# Nanobody mutations at the surface of a HicA family toxin

The site on this type II toxin-antitoxin system HicA family toxin, from Lactobacillaceae, mixes aliphatic side chains with lysines, asparagines and accessible backbone. A binder has to cover the greasy parts without leaving the polar groups short of partners. The binder here is a nanobody, and both chains are numbered sequentially.

Target sequence: MIIVEVKAKKVIKLLRDNGFKEVSVNGDHHKFANAEGIVTVVPYSQKGDTIYPGTLNAILKQTGLKNK

Starting nanobody: EVQLVESGGGLVQAGDSLRLSCTASGRTSDILYMAWFRQAPGKEREFVSVINRIFGATDYADSVRGRFSISADSAKNTVYLQMNSLKPEDTAVYYCAVQFLGSNDSNDVLAGSFHWGQGTQVTVSS

Folding the sequences together gives this model.
Amino acid sequence: MIIVEVKAKKVIKLLRDNGFKEVSVNGDHHKFANAEGIVTVVPYSQKGDTIYPGTLNAILKQTGLKNK
Amino acid sequence: EVQLVESGGGLVQAGDSLRLSCTASGRTSDILYMAWFRQAPGKEREFVSVINRIFGATDYADSVRGRFSISADSAKNTVYLQMNSLKPEDTAVYYCAVQFLGSNDSNDVLAGSFHWGQGTQVTVSS
Repeated sequence: MIIVEVKAKKVIKLLRDNGFKEVSVNGDHHKFANAEGIVTVVPYSQKGDTIYPGTLNAILKQTGLKNK
Repeated sequence: EVQLVESGGGLVQAGDSLRLSCTASGRTSDILYMAWFRQAPGKEREFVSVINRIFGATDYADSVRGRFSISADSAKNTVYLQMNSLKPEDTAVYYCAVQFLGSNDSNDVLAGSFHWGQGTQVTVSS
């Protein structure tokens, strides 16, 4: 099993660099939104927590953050 | 449709270094993972290394950890494998591979489908 580990801090930075802000927190679910109303959830308790590939894929699909 | 072209293979001595390159063309905008696999004669294809091209995060097979280093140049759609301290057991055809965003719902990157290059031969003699 190969898990390419990405820390929540890196995901948060990507979101903030692209106009997303945290708008609510419910448990470990941190909801981010941009000015266009696009939303995603980053699940962490601490910013050093790992965001697993399935969740990363969902975040990238929901936000459209990818290179050409 | 994505096309992958590997280069940089060759014949070297044990202890030498080599750097492999792979350039993706065609459908490249949705590539999430770029990876290297290898296949030695008479063996199954095995994972070597992977990079998440968005976050730069990497992983390695235990057999190459500390000796090989994967990196990417996203502007050129290119992934590199720096292979140091080469051993005869590293002799194989090395394949570049890519995995698209959305093709894998699991936490194991290897569970997803890859698109493959044609491979480049690396031979390490004693």

All structures and outcomes are computed rather than measured, with each effect judged by comparing predicted interfaces. Every step mutates the best design so far and is compared with it.

## 1. Leu101 to Thr

Mutating Leu101 to Thr in CDR3 ranks higher, and the change is kept. Leucine lies against target Asn57, Leu60, Lys61 and Lys66, whereas threonine retains only Leu60. However, binder Gly102 and Ser106 gain backbone hydrogen bonds to target Asn57 and Gly54, respectively. The smaller, beta-branched side chain may let the loop settle against the helix.

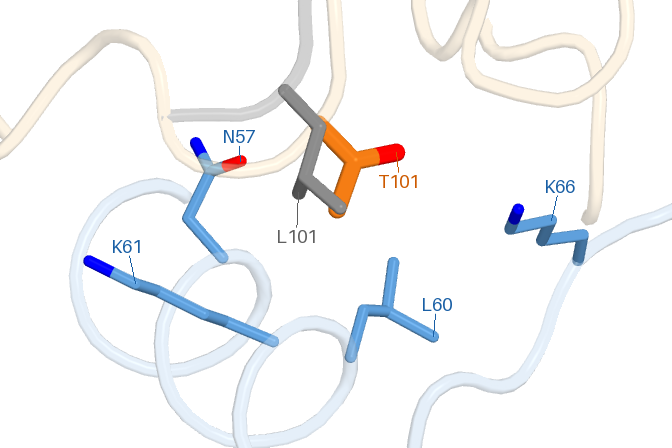
Leu101 to Thr, with the old side chain gray, the new one orange, and target Asn57, Leu60, Lys61 and Lys66 blue. The close-ups each come from a single predicted structure, whose polar contacts are dashed; the text counts only contacts that most of the models share.

## 2. Asn52 to Leu

With Asn52 changed to Leu in CDR2, the nanobody is predicted to bind more tightly. Asparagine only grazes target Val4, Val6 and Leu56, none of whose side chains can hydrogen-bond to its amide. Leucine rests against Val4 and Leu56, probably a better match for this nonpolar patch. It is carried forward.

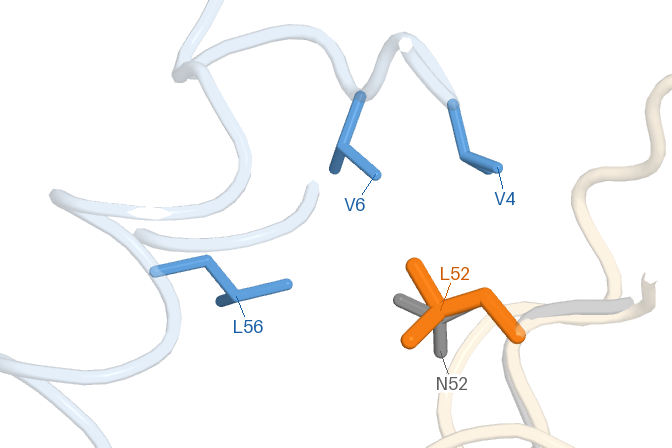
Asn52 to Leu, with target Val4, Val6 and Leu56.

## 3. Tyr33 to Val

The mutation of Tyr33 to Val in CDR1 ranks far lower. The ring touches target Val4, while valine makes no lasting contact. Binder Leu52 also loses target Leu56, and Phe55 loses Lys10, suggesting that the tyrosine helps position CDR2. Tyr33 stays.

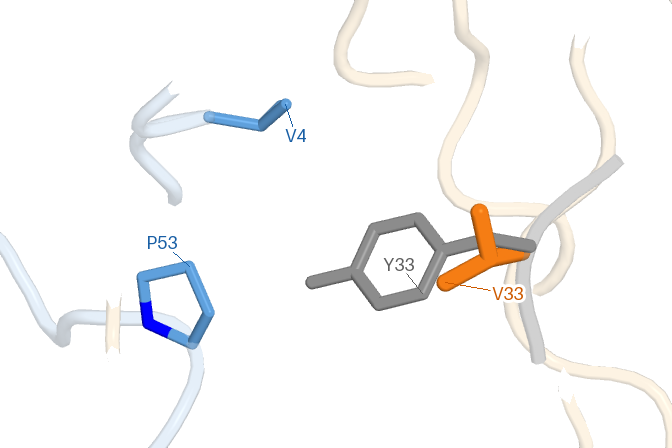
Tyr33 to Val, with target Val4 and Pro53.

## 4. Thr101 to Ile

When Thr101 becomes Ile, the modelled interface improves, giving a new best design so far. Isoleucine keeps threonine's contact with target Leu60 and also reaches Lys66. It combines beta branching with more hydrocarbon surface, which may explain why the ranking rises from leucine through threonine to isoleucine.

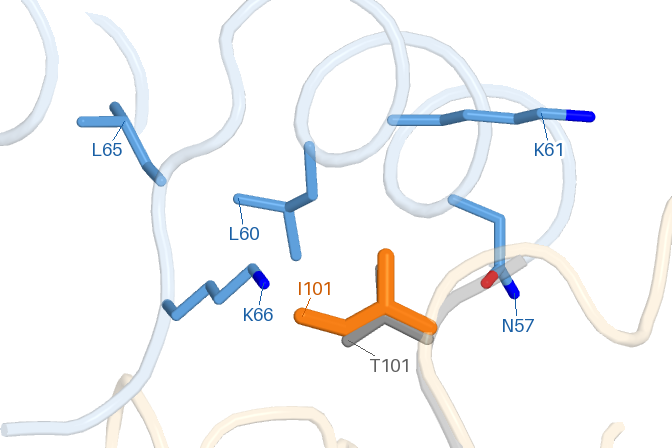
Thr101 to Ile, with target Asn57, Leu60, Lys61, Leu65 and Lys66.

## 5. Asn104 to Thr

Changing Asn104 to Thr in CDR3 leaves the ranking about level, and the mutation is not kept. Both residues make a backbone hydrogen bond to target Asn57, an interaction that apparently tolerates either side chain.

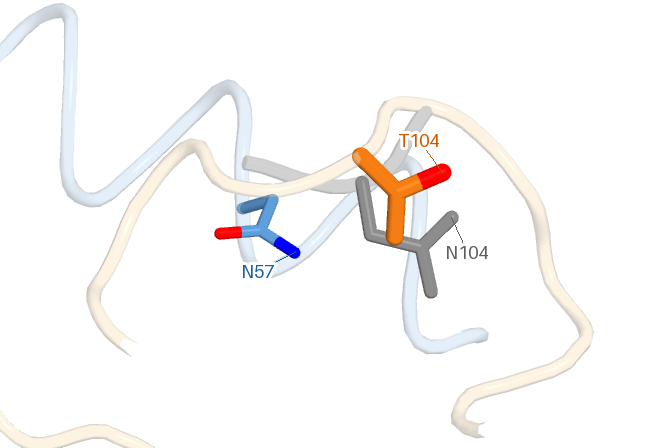
Asn104 to Thr, with target Asn57.

## 6. Ala57 to Tyr, Asn104 to Thr and Ser113 to Phe

Together, Ala57 to Tyr, Asn104 to Thr and Ser113 to Phe are expected to help, and all three are carried forward. In CDR2, alanine merely brushes target Val4 and Glu5, whereas tyrosine covers Val4, Val6 and Lys10. Binder Asp59 gains a hydrogen bond to the Val4 backbone, although Asp30 loses its salt bridge to target Lys66.

Thr104 preserves the bond to target Asn57, and CDR3 position 113 has no stable target contact as either residue. The tyrosine is a plausible source of the gain, but this step cannot assign the credit.

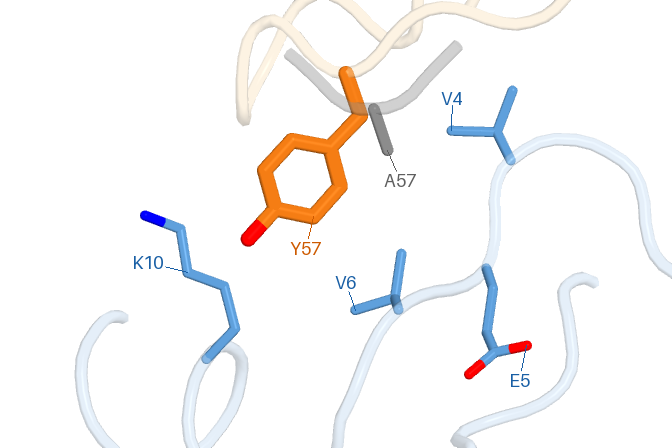
Ala57 to Tyr, with target Val4, Glu5, Val6 and Lys10.

## 7. Asp30 to Asn, Ile101 to Pro and Asn107 to Ser

The combination of Asp30 to Asn, Ile101 to Pro and Asn107 to Ser is predicted to bind much more weakly and is dropped. In CDR1, Asn30 only skims target Lys66, against which aspartate rests. Pro101 keeps target Leu60 and Lys61 but loses Lys66. In CDR3, Ser107 gives up asparagine's packing against target Tyr52 and Pro53 and its hydrogen bond to the Gly54 backbone. Shorter side chains or proline's constrained backbone could each contribute.

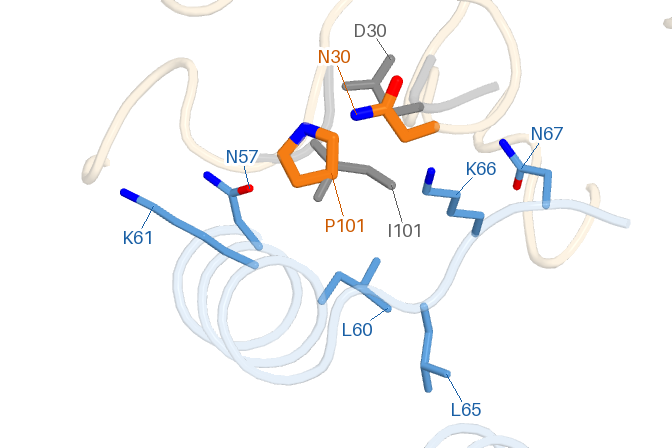
Ile101 to Pro and Asp30 to Asn, with target Asn57, Leu60, Lys61, Leu65, Lys66 and Asn67.

## 8. Gly102 to Leu

After Gly102 is mutated to Leu in CDR3, the modelled interface deteriorates sharply. Glycine's backbone hydrogen bond to target Asn57 disappears, and leucine offers only a glancing contact with Lys61. The loop probably needs glycine's small size or backbone freedom to approach the helix, so Gly102 remains.

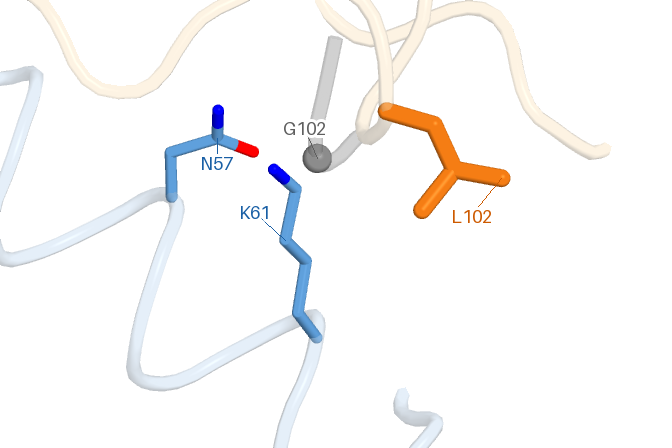
Gly102 to Leu, with target Asn57 and Lys61.

## 9. Asp30 to Asn

On its own, Asp30 to Asn makes no appreciable difference to the ranking and is not adopted. Contact with target Lys66 fades, but the salt bridge is already absent from the best design so far. The loss in step 7 therefore probably involves Pro101, Ser107 or both.

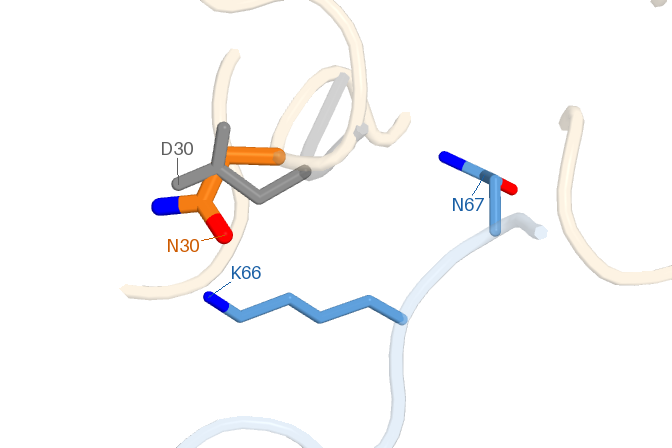
Asp30 to Asn, with target Lys66 and Asn67.

## 10. Tyr33 to Ile

Mutating Tyr33 to Ile is expected to hurt considerably, so tyrosine is retained. By now the ring only grazes target Pro53, and isoleucine has no persistent contact, a difference too small to explain the result. In CDR2, however, Leu52 loses target Leu56, Tyr57 loses Val6, and Ile54 loses a backbone hydrogen bond to Asn67. This points to an indirect, supporting role for the ring.

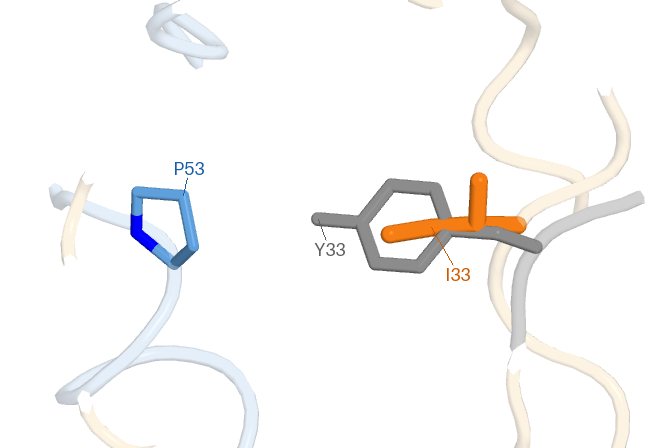
Tyr33 to Ile, with target Pro53.

## 11. Tyr33 to Arg, Tyr57 to Gly and Phe100 to Ile

A design carrying Tyr33 to Arg, Tyr57 to Gly and Phe100 to Ile ranks far lower and is discarded. Beforehand, Tyr57 covers target Val4, Val6 and Lys10, while Tyr33 and CDR3 Phe100 lightly touch Pro53 and Asn57, respectively. The mutant cannot be placed reliably on the target, so its contacts are unknown. Three aromatic rings go at once, and their effects cannot be separated.

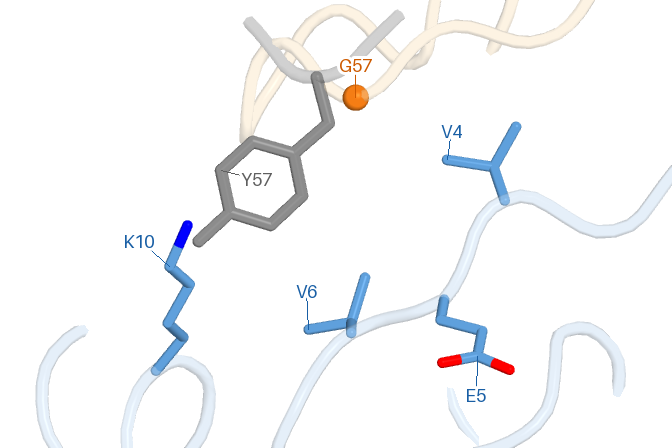
Tyr57 to Gly, with target Val4, Glu5, Val6 and Lys10.

## 12. Tyr57 to Phe, Asp105 to Tyr and Val109 to Thr

With Tyr57 to Phe, Asp105 to Tyr and Val109 to Thr, predicted binding is much weaker, and none is kept. Phe57 retains target Val4, Val6 and Lys10. In CDR3, position 105 goes from brushing target Gly54 to lying against Asn57 and Ala58. Thr109 keeps target Ile3 and gains a backbone hydrogen bond with Met1, but loses Pro53. A polar group at 109 may be costly, although the contacts do not identify a cause.

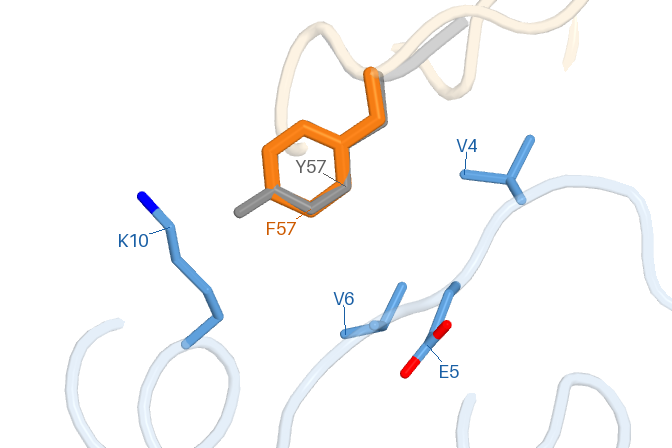
Tyr57 to Phe, with target Val4, Glu5, Val6 and Lys10.

## 13. Tyr33 to Met

For Tyr33 to Met, the modelled interface deteriorates severely, and the mutation is set aside. The faint contact with target Pro53 vanishes, and CDR2 loses the same interactions with target Leu56, Val6 and Asn67 as in step 10. Valine, isoleucine and methionine all fall well short, suggesting that the ring's shape or hydroxyl matters beyond simple hydrophobicity.

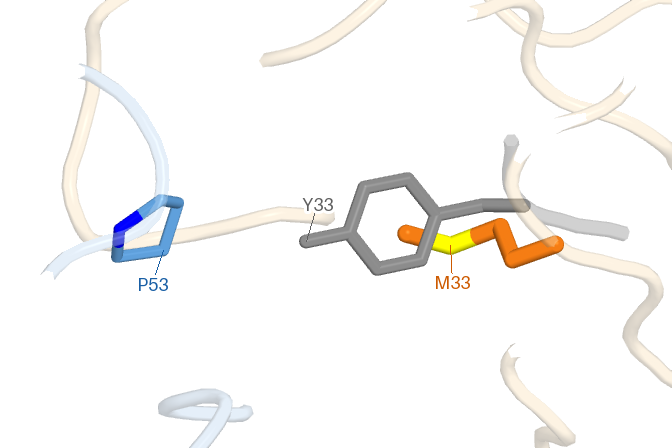
Tyr33 to Met, with target Pro53.

## 14. Asp105 to Pro

The Asp105 to Pro variant ranks about the same as the best design so far, which stays in place. Either residue makes only marginal contact with target Gly54. The position seems to need no charge and to tolerate a restricted backbone.

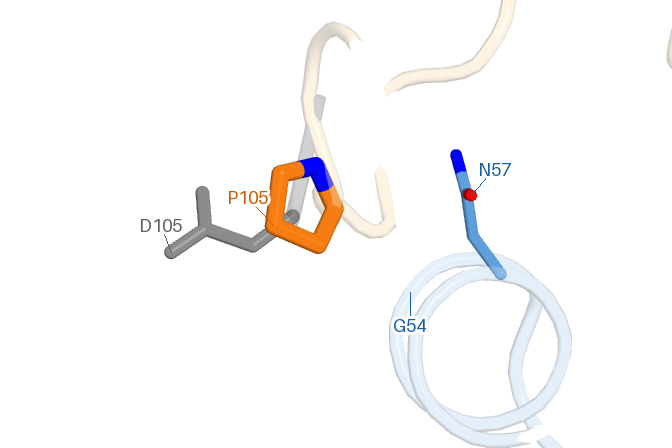
Asp105 to Pro, with target Gly54 and Asn57.

## 15. Val109 to Lys

Changing Val109 to Lys is expected to hurt badly, and valine stays. Valine touches both target Ile3 and Pro53, whereas lysine holds only Ile3. Binder Leu110 also loses Ile3, and Asp59 loses its bond to the target Val4 backbone. A long, charged side chain probably fits this nonpolar spot poorly. Thr109 also loses Pro53 in step 12, consistent with a preference for a compact hydrophobe.

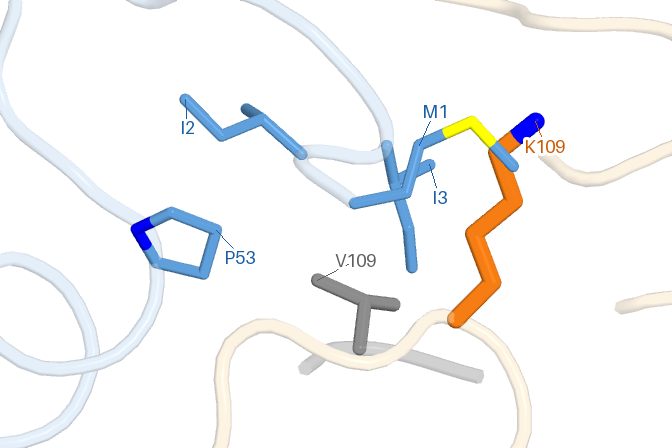
Val109 to Lys, with target Met1, Ile2, Ile3 and Pro53.

## 16. Leu110 to Phe

With Leu110 mutated to Phe in CDR3, the design ranks lower and is not retained. Phenylalanine keeps leucine's contact with target Ile3 and adds Met1. The contacts do not explain the decline, though the rigid ring may fit less comfortably.

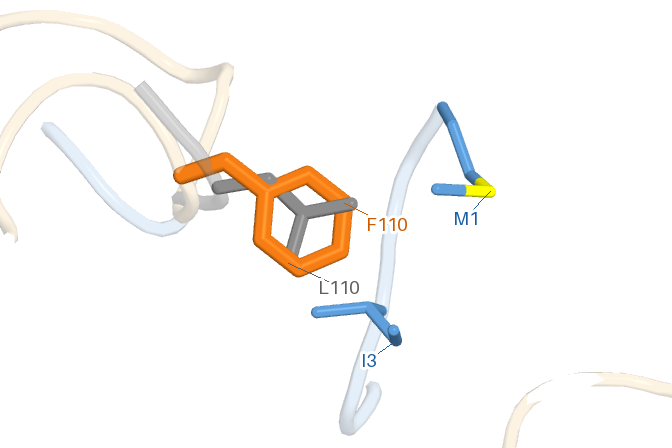
Leu110 to Phe, with target Met1 and Ile3.

## 17. Tyr57 to Ala

Reverting Tyr57 to Ala is predicted to weaken binding, so tyrosine remains. Coverage of target Val4, Val6 and Lys10 shrinks to slight contact with Val4 and Glu5. Binder Asp59 also loses target Ile3 and its hydrogen bond to the Val4 backbone. This single mutation isolates a contribution from Tyr57, supporting its role in step 6.

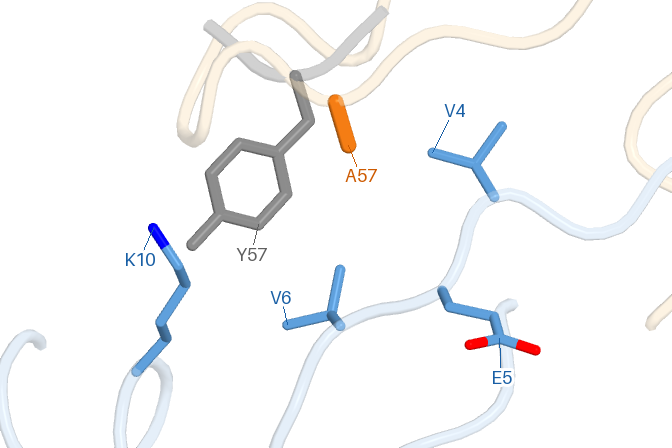
Tyr57 to Ala, with target Val4, Glu5, Val6 and Lys10.

## The final design

The best design overall comes from step 6. It differs from the start by Asn52 to Leu, Ala57 to Tyr, Leu101 to Ile, Asn104 to Thr and Ser113 to Phe. It ranks far higher than the starting nanobody, and its interface is predicted with confidence.

Final nanobody: EVQLVESGGGLVQAGDSLRLSCTASGRTSDILYMAWFRQAPGKEREFVSVILRIFGYTDYADSVRGRFSISADSAKNTVYLQMNSLKPEDTAVYYCAVQFIGSTDSNDVLAGFFHWGQGTQVTVSS

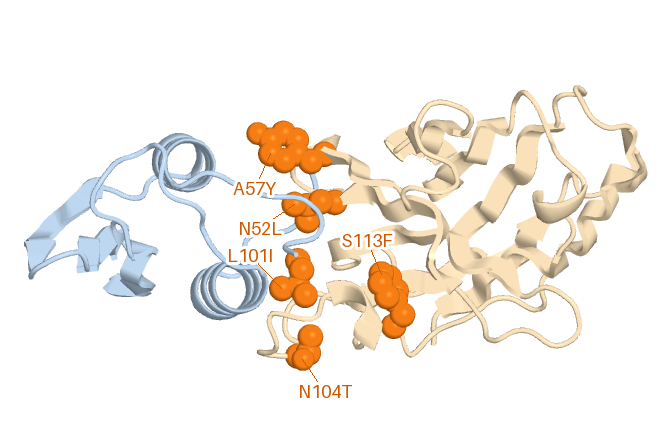
The whole final complex, with the target pale blue, the binder pale orange and the side chains that differ from the start as orange spheres.

## What this target wants from a binder

The predictions favor a hydrophobic CDR2 over target Val4, Val6, Lys10, Leu14, Leu56 and Leu60, with leucine at binder position 52 and tyrosine at 57. Ile54 and Phe55 complete this face, though neither is mutated here. Tyrosine is strongly preferred at binder position 33, probably as a support for that loop.

In CDR3, the predictions favor beta-branched, nonpolar isoleucine at 101, against target Leu60, Lys61 and Lys66, and glycine at 102 for the backbone bond to target Asn57. Compact aliphatic residues suit 109 and 110 near target Ile3. Binder Asn107 hydrogen-bonds to the target Gly54 backbone, but its importance is not isolated. Binder positions 30, 104 and 105 tolerate the single mutations tried, and Phe113 has no demonstrated benefit.

The changes to avoid, according to the predictions, are aliphatic replacements for Tyr33, loss of the ring at 57, bulk at 102, lysine at 109 and phenylalanine at 110.